Mutations in an antibody Fv directed at a Pseudonocardiaceae DNA-binding protein

An arginine on a target loop, followed directly by two acidic residues, gave this site its most distinctive feature. The target was a DNA-binding protein from Pseudonocardiaceae, possibly a single domain of it, and the binder was an antibody Fv. All structures and statements about binding here came from computation, not experiment.

Target sequence: MEHLVGAAEIGQMLRVGRQRVQQLVSREDFPAPEATLAMGKVWRTEVIRRWVIEHGREVYEDDEARSPGEAESGPGDH

Starting design: VH: QVQLVQSGAEVKKPGASVKLSCKASGYTLTNLVIHWVRQAPGQSLEWLGWISLNEGIKQYSQKFQDRVTITRDTSARTSYMELSSLRSGDTAVYFCARMNLNISDDDPNYWGKGTLVTVSS VL: DIQMTQSPDSLAVSLGERATINCKSSQSITYSSNGETDLAWYQQKPGQPPKVLIYWVDTRASGVPDRFSASGSGTDFTLTISSLQAADVAVYYCHQSYRGLSTFGQGTKVEIK

In silico complex, binder last:
Amino acid sequence: MEHLVGAAEIGQMLRVGRQRVQQLVSREDFPAPEATLAMGKVWRTEVIRRWVIEHGREVYEDDEARSPGEAESGPGDH
Amino acid sequence: QVQLVQSGAEVKKPGASVKLSCKASGYTLTNLVIHWVRQAPGQSLEWLGWISLNEGIKQYSQKFQDRVTITRDTSARTSYMELSSLRSGDTAVYFCARMNLNISDDDPNYWGKGTLVTVSS
Amino acid sequence: DIQMTQSPDSLAVSLGERATINCKSSQSITYSSNGETDLAWYQQKPGQPPKVLIYWVDTRASGVPDRFSASGSGTDFTLTISSLQAADVAVYYCHQSYRGLSTFGQGTKVEIK
Repeated sequence: MEHLVGAAEIGQMLRVGRQRVQQLVSREDFPAPEATLAMGKVWRTEVIRRWVIEHGREVYEDDEARSPGEAESGPGDH
Repeated sequence: QVQLVQSGAEVKKPGASVKLSCKASGYTLTNLVIHWVRQAPGQSLEWLGWISLNEGIKQYSQKFQDRVTITRDTSARTSYMELSSLRSGDTAVYFCARMNLNISDDDPNYWGKGTLVTVSS
Repeated sequence: DIQMTQSPDSLAVSLGERATINCKSSQSITYSSNGETDLAWYQQKPGQPPKVLIYWVDTRASGVPDRFSASGSGTDFTLTISSLQAADVAVYYCHQSYRGLSTFGQGTKVEIK
């Protein structure tokens, strides 16, 4: 998971909806996927993170910062 | 509350440099991007560049790249913009901004109040 | 750098009448694969920083009245105020951010006739 991201994970990284992710990943300057699976395209997380930052976009990495109340640890954290 | 707090007004002589600051408060993003934009009195907006606070990745306007240096202090959540070899045409209000136009409506666009730089003999 | 040219430089319109502002880019700012166009419109009132009205060509920002609309494609873009109000007296800028590099148009001053 930390090494690979799909469209859903990219949406979480950028805090954008599915439609905007599909726009972004279809751009001619977006990185090529690491692989294309039956369930969709996957990329290396660090490739996407670097590309996003190099294009002047912001990355969200702390889920607790924007939510009211206590944020839960993700089930897959350990 | 998200705010961009800019340093105070500056008066400089031609040939000097000026270094302005812009502190982001209330932000929790690990990679906040700060844009610098100036406006001379009665004139249009001019984009100078942007910097990512955490990585220090930056881009400059070609017009200004020879005289502008944008830097950051990640722990202080602060961007700096330095303009060298000042001339009277550099008299302007200098804004910092979060111009997050390509992300959801939940990520609003914020501008600092601007810093007036006056260059006079 | 991609240049953005607005027309007219200034515009005087009677209250309740339609105001139209044009913006032209020196080259295409549209991604050919998906049609994405990172074109925005800003409003700036005296003594204030700019405020975004429209992004992605035609999407109104939150809280922007629906008398503001915009359209365009390729290199030609338009902002329309369908019924000008006193609060709309301002300078309007188009803005592009194609491939992470920004440019503003020179601005259009809108006044009441």

Numbering ran sequentially along each chain, without an antibody scheme. Antibody residues are marked heavy-chain or light-chain, and all others belong to the target. Initially, the light chain faced that arginine, Arg27, and its neighbours, while the heavy chain lay along Ile53 to Glu61.

Step 1 made heavy-chain D106Y in CDR-H3, where the aspartate had no steady target contact. As far as predicted binding went, it was beneficial and was carried forward. The tyrosine packed against Arg15 and Pro75, the pose shifted, and heavy-chain Glu55 lost its salt bridge to Arg49. The ring may have supplied a packing surface that the short aspartate lacked.

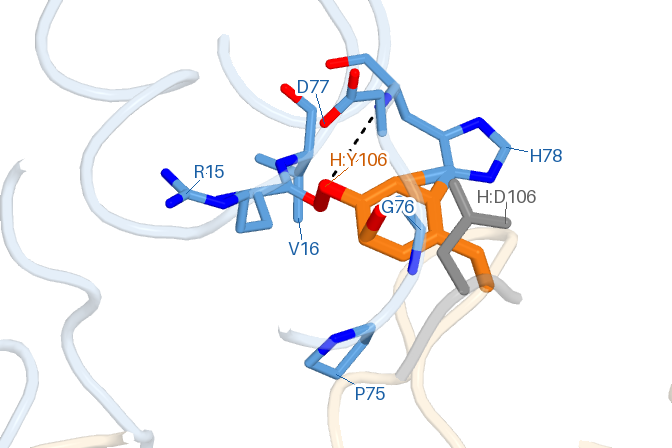
Heavy-chain D106Y near Arg15 and Pro75, with the old binder laid onto the new pose (old side chain gray, new orange, target residues blue). Dashes in these pictures mark polar contacts in a single prediction; some don't hold up in repeat predictions, and the text doesn't count them.

Step 2 paired heavy-chain N102R with light-chain Y31I. The asparagine hydrogen-bonded to Arg20 and Arg57, while the tyrosine bonded to Arg27 and packed against it and Glu28. Binding was modelled for the pair, which hurt it severely. No reliable pose emerged. Placing an arginine among arginines and removing the tyrosine's hydrogen bond were both plausible causes.

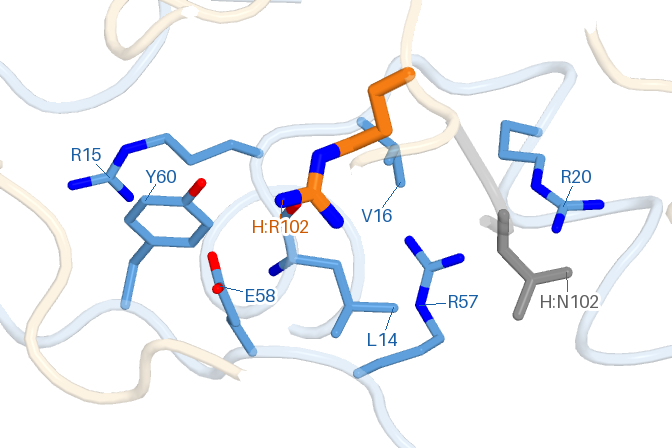
Heavy-chain N102R near Arg20 and Arg57, with the variant laid onto the earlier pose.

Step 3 combined heavy-chain L32T/V33I with light-chain N34L. The leucine grazed Glu58, the valine packed against Gly56 and Glu58, and the asparagine bonded to the Gln23 backbone. Swapped into the best design so far, these left predicted binding about the same and were not kept. Heavy-chain Ile33 additionally reached Arg57, and light-chain Leu34 lay against Gln22, Gln23 and Ser26. In the shifted pose, light-chain Ser33 lost its hydrogen bonds to Glu28, perhaps offsetting the added packing.

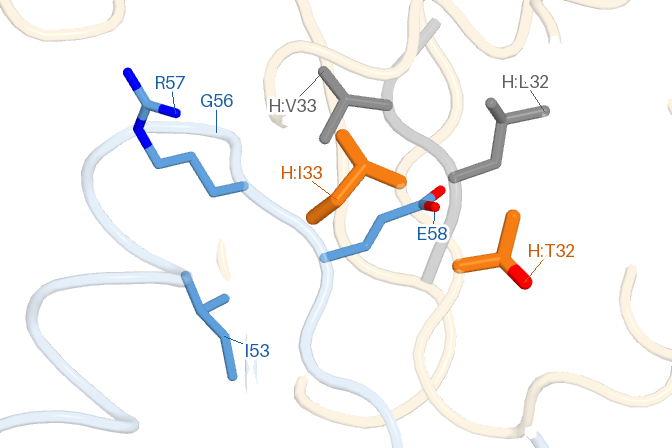
Heavy-chain L32T/V33I near Gly56, Arg57 and Glu58.

Step 4 tested heavy-chain V33A, at the same CDR-H1 valine over Gly56 and Glu58. For computed binding, it was detrimental. Alanine retained the backbone hydrogen bond to Glu58 but lost the packing, suggesting that this position needed side-chain bulk.

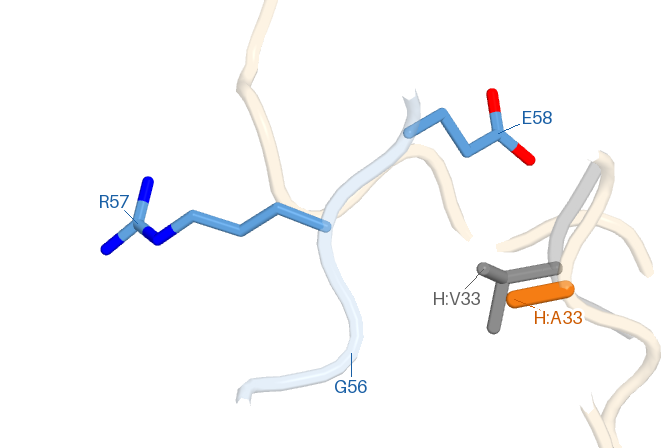
Heavy-chain V33A beside Gly56, Arg57 and Glu58.

Step 5 introduced heavy-chain N31F, replacing an asparagine that rested on Ile53. Evaluation predicted that it hurt binding. The phenylalanine packed more widely, against Arg49, Ile53, Val59 and Glu61, so contacts alone did not explain the loss. Covering charged groups with a nonpolar ring may have been costly.

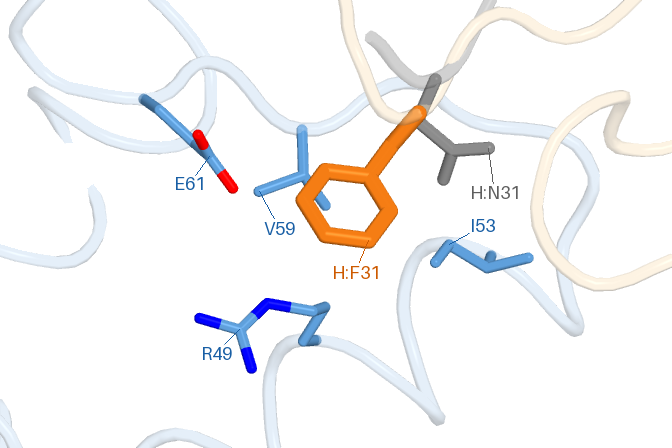
Heavy-chain N31F among Arg49, Ile53, Val59 and Glu61.

Step 6 joined heavy-chain N54Q/M99P to light-chain E36D. Only the glutamate had steady contacts, forming salt bridges with Arg20 and Arg27. Placed in the best design so far, the set impaired modelled binding. The aspartate kept both bridges, but the pose moved and light-chain Arg99 lost its bridges to Glu28 and Asp29. Proline might have distorted CDR-H3, although its effect was not isolated.

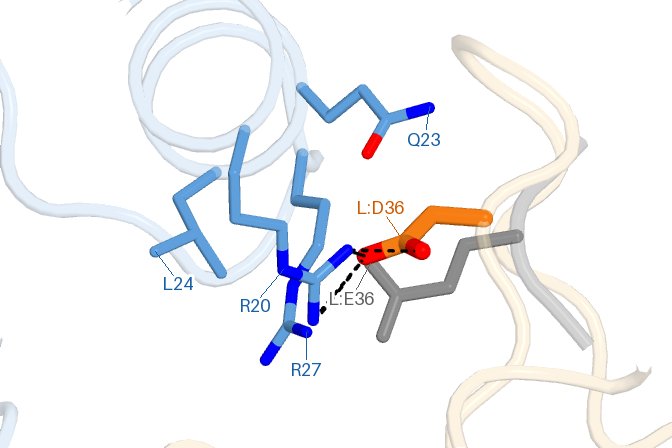
Light-chain E36D near Arg20 and Arg27.

Step 7 combined heavy-chain V33I, at the valine against Gly56 and Glu58, with light-chain E36D, at the glutamate bridging Arg20 and Arg27. In terms of predicted binding, the pair was beneficial, and both were kept. Isoleucine extended the packing to Arg57, and aspartate held both bridges while packing against Arg27. Light-chain Asp38 gained a bridge to Arg20, and light-chain Tyr31 and Asn34 bonded to Asp29 and Ser26, respectively, although light-chain Arg99 lost Glu28. The shorter acid may have let CDR-L1 settle closer. Neither mutation was tested alone, but their earlier companions now seemed likely to have masked a benefit.

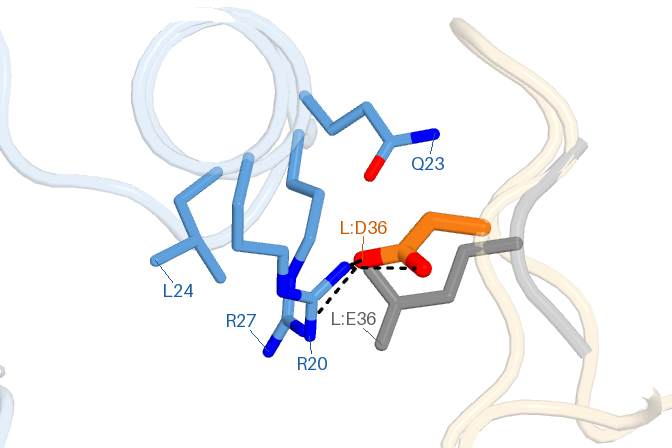
Light-chain E36D with Arg20, Gln23, Leu24 and Arg27.

Step 8 made heavy-chain L29S/N54Q/I103S. The leucine packed against Tyr60, and the other two had no steady contact. Binding was computed for the trio, which helped it, and all three were carried forward. Heavy-chain Ser29 hydrogen-bonded to Glu64, Gln54 remained unengaged, and Ser103 only brushed the target. Light-chain Trp56 gained packing against Val16. The new hydroxyl–carboxylate bond was a plausible contributor, though not an isolated one.

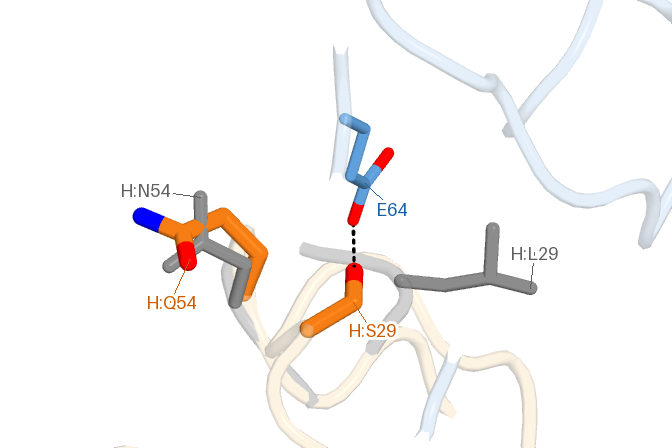
Heavy-chain L29S/N54Q with Glu64 drawn and the old binder laid onto the new pose.

Step 9 tried heavy-chain N31K/L32Y/I57W. The asparagine by now bonded to Arg49, the leucine skimmed Glu58, and the isoleucine rested on Ile53. Added to the best design so far, these weakened predicted binding. Lysine formed a salt bridge with Glu61, tyrosine packed against Glu58, and tryptophan stayed on Ile53. Those contacts apparently did not repay the loss of the Arg49 bond and of light-chain Trp56 packing on Val16.

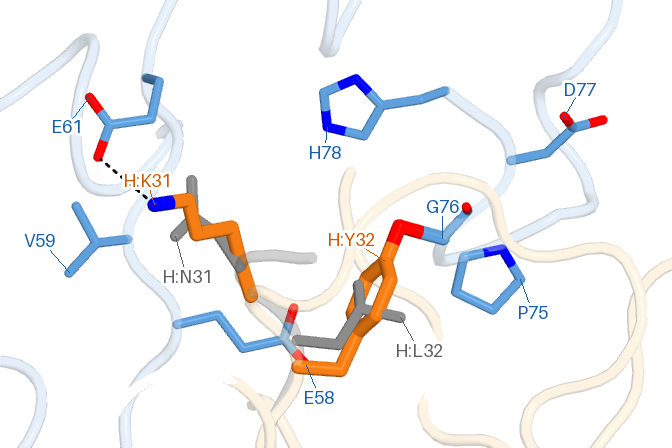
Heavy-chain N31K/L32Y near Glu58, Val59 and Glu61.

Step 10 paired heavy-chain G26D, at a glycine without steady contact, with light-chain D36Q, at the aspartate bridging Arg20 and Arg27. As far as modelled binding went, this was strongly detrimental. Glutamine made only glancing contacts, the pose shifted, and light-chain Asp38 also lost Arg20. Removing negative charge beside the arginines was the likelier cause, though the new heavy-chain aspartate, itself unengaged, could have strained its loop.

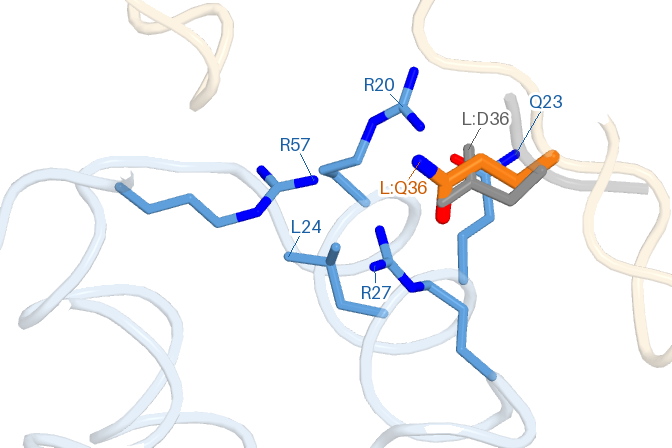
Light-chain D36Q near Arg20, Arg27 and Arg57.

Step 11 combined heavy-chain L32I/R98N with light-chain W56T. The leucine lay at the edge of Glu58, the arginine formed a salt bridge with it, and the tryptophan covered Val16 and Arg20. When evaluated, the set was predicted to hurt binding. The pose moved, asparagine offered Glu58 only a hydrogen bond, and threonine scarcely reached Arg20. The lost charge pair, the lost aromatic surface, or both could have been responsible.

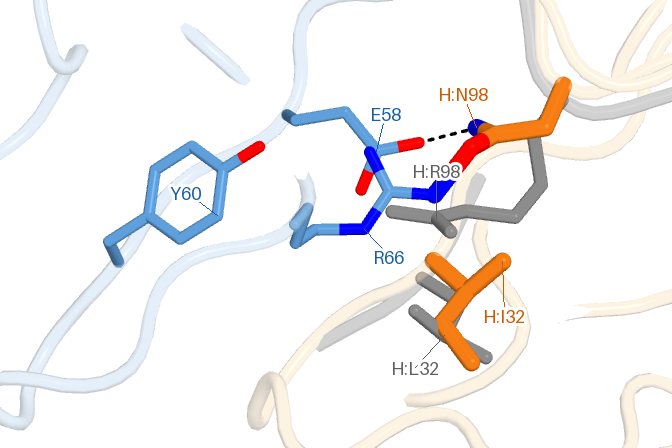
Heavy-chain L32I/R98N near Glu58 and Tyr60.

Step 12 tested heavy-chain E55M in CDR-H2. The glutamate had regained its bridge to Arg49 and packed against Ile53. Swapped into the best design so far, methionine impaired computed binding. It preserved the packing in a shifted pose but could not pair with Arg49, suggesting that the charge mattered in this design.

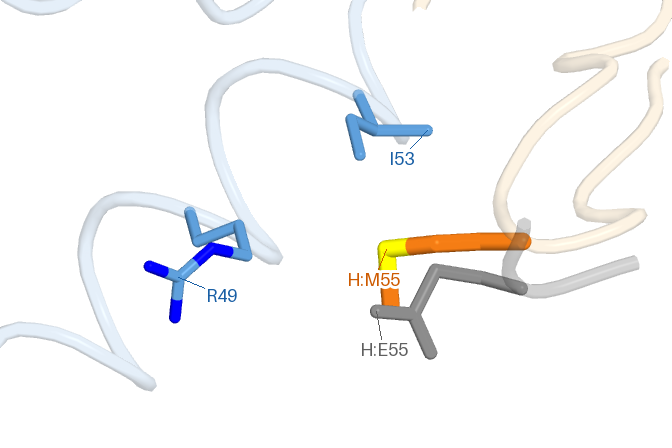
Heavy-chain E55M beside Arg49 and Ile53.

Step 13 made heavy-chain N31S/K58T with light-chain R99K. The asparagine bonded to Arg49, the lysine had no steady contact, and the arginine lay loosely near Glu28 and Asp29. For predicted binding, the combination was detrimental. Serine touched Ile53 and bonded to the Val59 backbone instead of Arg49, while the pose shifted and light-chain Trp56 left Val16. These losses may have contributed, but no single mutation could be blamed.

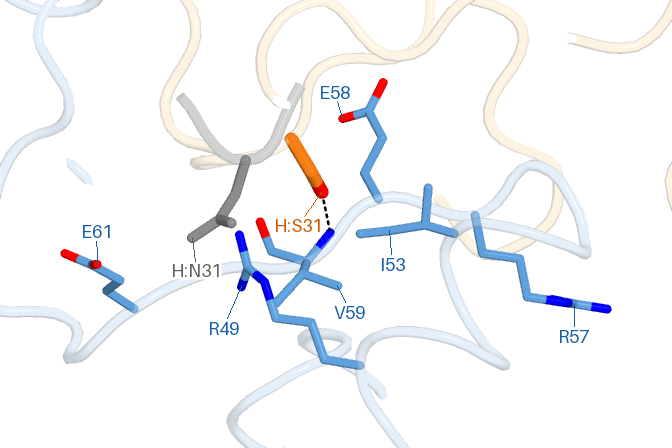
Heavy-chain N31S near Arg49, Ile53 and Val59.

Step 14 introduced light-chain S33T, at a serine bonded to the Ser26 backbone and to both the backbone and side chain of Glu28. Binding was modelled for this mutation, which neither helped nor hurt, and it was not kept. Threonine retained those bonds, presumably because it kept the hydroxyl, and its extra packing on Glu28 brought no evident gain.

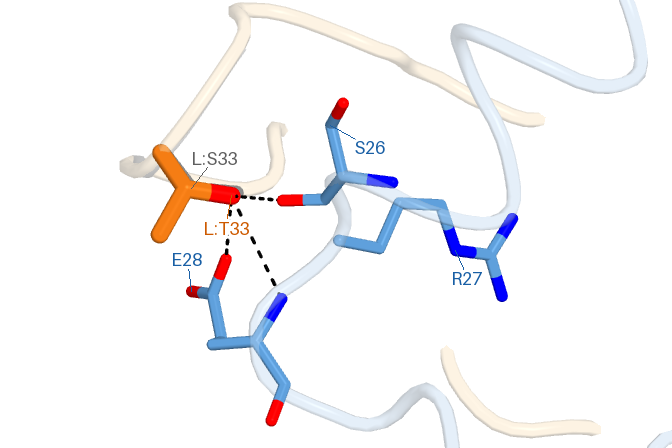
Light-chain S33T beside Ser26, Arg27 and Glu28.

Step 15 made heavy-chain S103I/P108S. The serine brushed Leu14, Arg15 and Tyr60, and the proline grazed Tyr60. In the best design so far, the pair hardly altered predicted binding and was set aside. The restored isoleucine packed against Val16, while the new serine stayed peripheral. This hinted that heavy-chain I103S had contributed little in step 8.

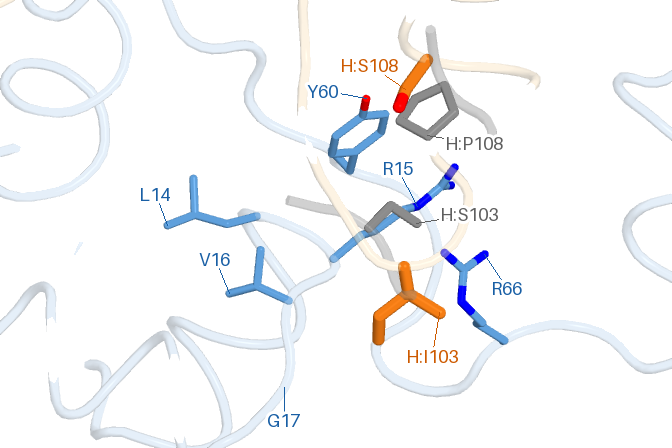
Heavy-chain S103I/P108S near Arg15, Val16 and Tyr60.

Step 16 combined heavy-chain I33H with light-chain N34D/D38N. The isoleucine covered Gly56 to Glu58, the asparagine bonded to Gln23 and Ser26, and the aspartate bridged Arg20 and Arg27. As far as computed binding went, the set was highly detrimental. The complex could not be modelled confidently, leaving no contacts to interpret. A polar ring at a packing position and a relocated negative charge were both possible causes.

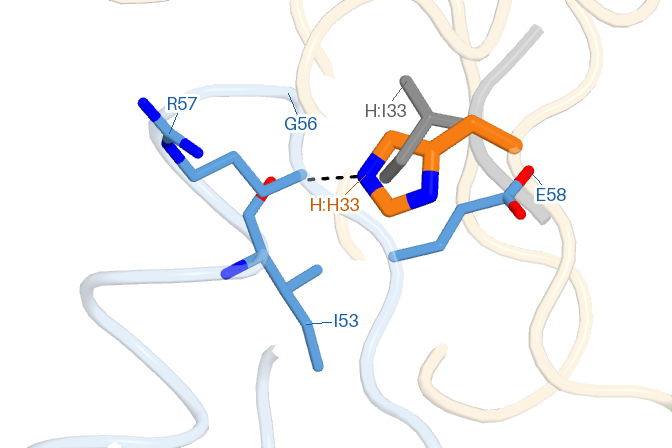
Heavy-chain I33H near Gly56, Arg57 and Glu58.

Step 17 paired heavy-chain L101R with light-chain Y31D/S33R. The leucine had no steady contact, the tyrosine lay along Arg27 to Asp29, and the serine bonded to Ser26 and Glu28. Evaluation predicted that the set neither helped nor hurt binding, and it was not kept. Light-chain Asp31 bonded to the Glu28 backbone but sat near the like charges of Glu28 and Asp29, and light-chain Arg33 bonded to the Arg27 backbone. Light-chain Asp38 lost both salt bridges. The contacts did not readily explain this tolerance.

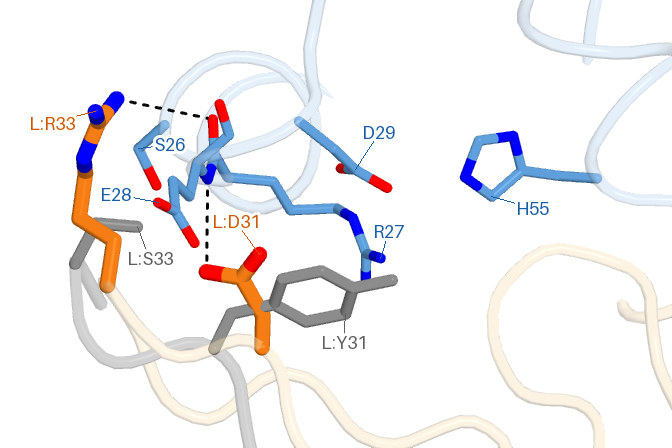
Light-chain Y31D/S33R near Arg27, Glu28 and Asp29.

The best design overall came from step 8 and carried heavy-chain L29S/V33I/N54Q/I103S/D106Y and light-chain E36D. Its predicted binding was far better than that of the start, with moderate confidence in the interface. Heavy-chain Tyr106 no longer showed a steady contact, leaving its lasting role uncertain.

Final design: VH: QVQLVQSGAEVKKPGASVKLSCKASGYTSTNLIIHWVRQAPGQSLEWLGWISLQEGIKQYSQKFQDRVTITRDTSARTSYMELSSLRSGDTAVYFCARMNLNSSDYDPNYWGKGTLVTVSS VL: DIQMTQSPDSLAVSLGERATINCKSSQSITYSSNGDTDLAWYQQKPGQPPKVLIYWVDTRASGVPDRFSASGSGTDFTLTISSLQAADVAVYYCHQSYRGLSTFGQGTKVEIK

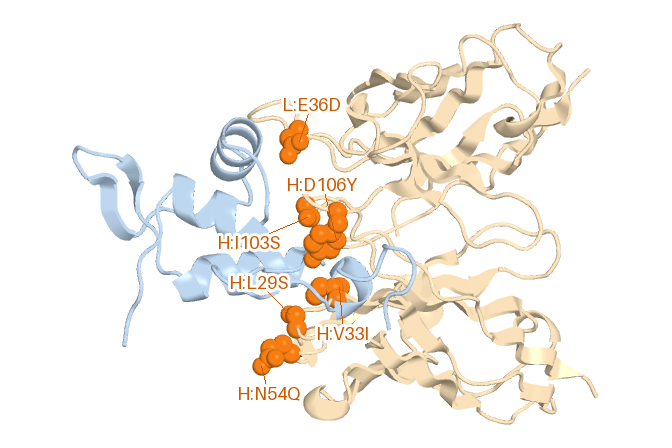
The final complex, with the target pale blue, the binder pale orange and side chains differing from the start as orange spheres.

The predictions favored acidic side chains facing Arg20 and Arg27, especially aspartate at light-chain 36, supported by light-chain Asp38. They also favored a hydroxyl at light-chain 33 for Glu28, though arginine was tolerated in one combination, and tryptophan at light-chain 56 over Val16 and Arg20. In the heavy chain, they favored a branched hydrophobic residue at 33 against Gly56 to Glu58, arginine at 98 for Glu58, glutamate at 55 and asparagine at 31 for Arg49, and serine at 29 for Glu64. Several of these preferences rested on combined mutations. The clearest changes to avoid were shrinking heavy-chain 33, placing phenylalanine at heavy-chain 31 and removing the acid at heavy-chain 55. Neutralizing the light-chain acids or putting arginine at heavy-chain 102 accompanied the largest predicted losses.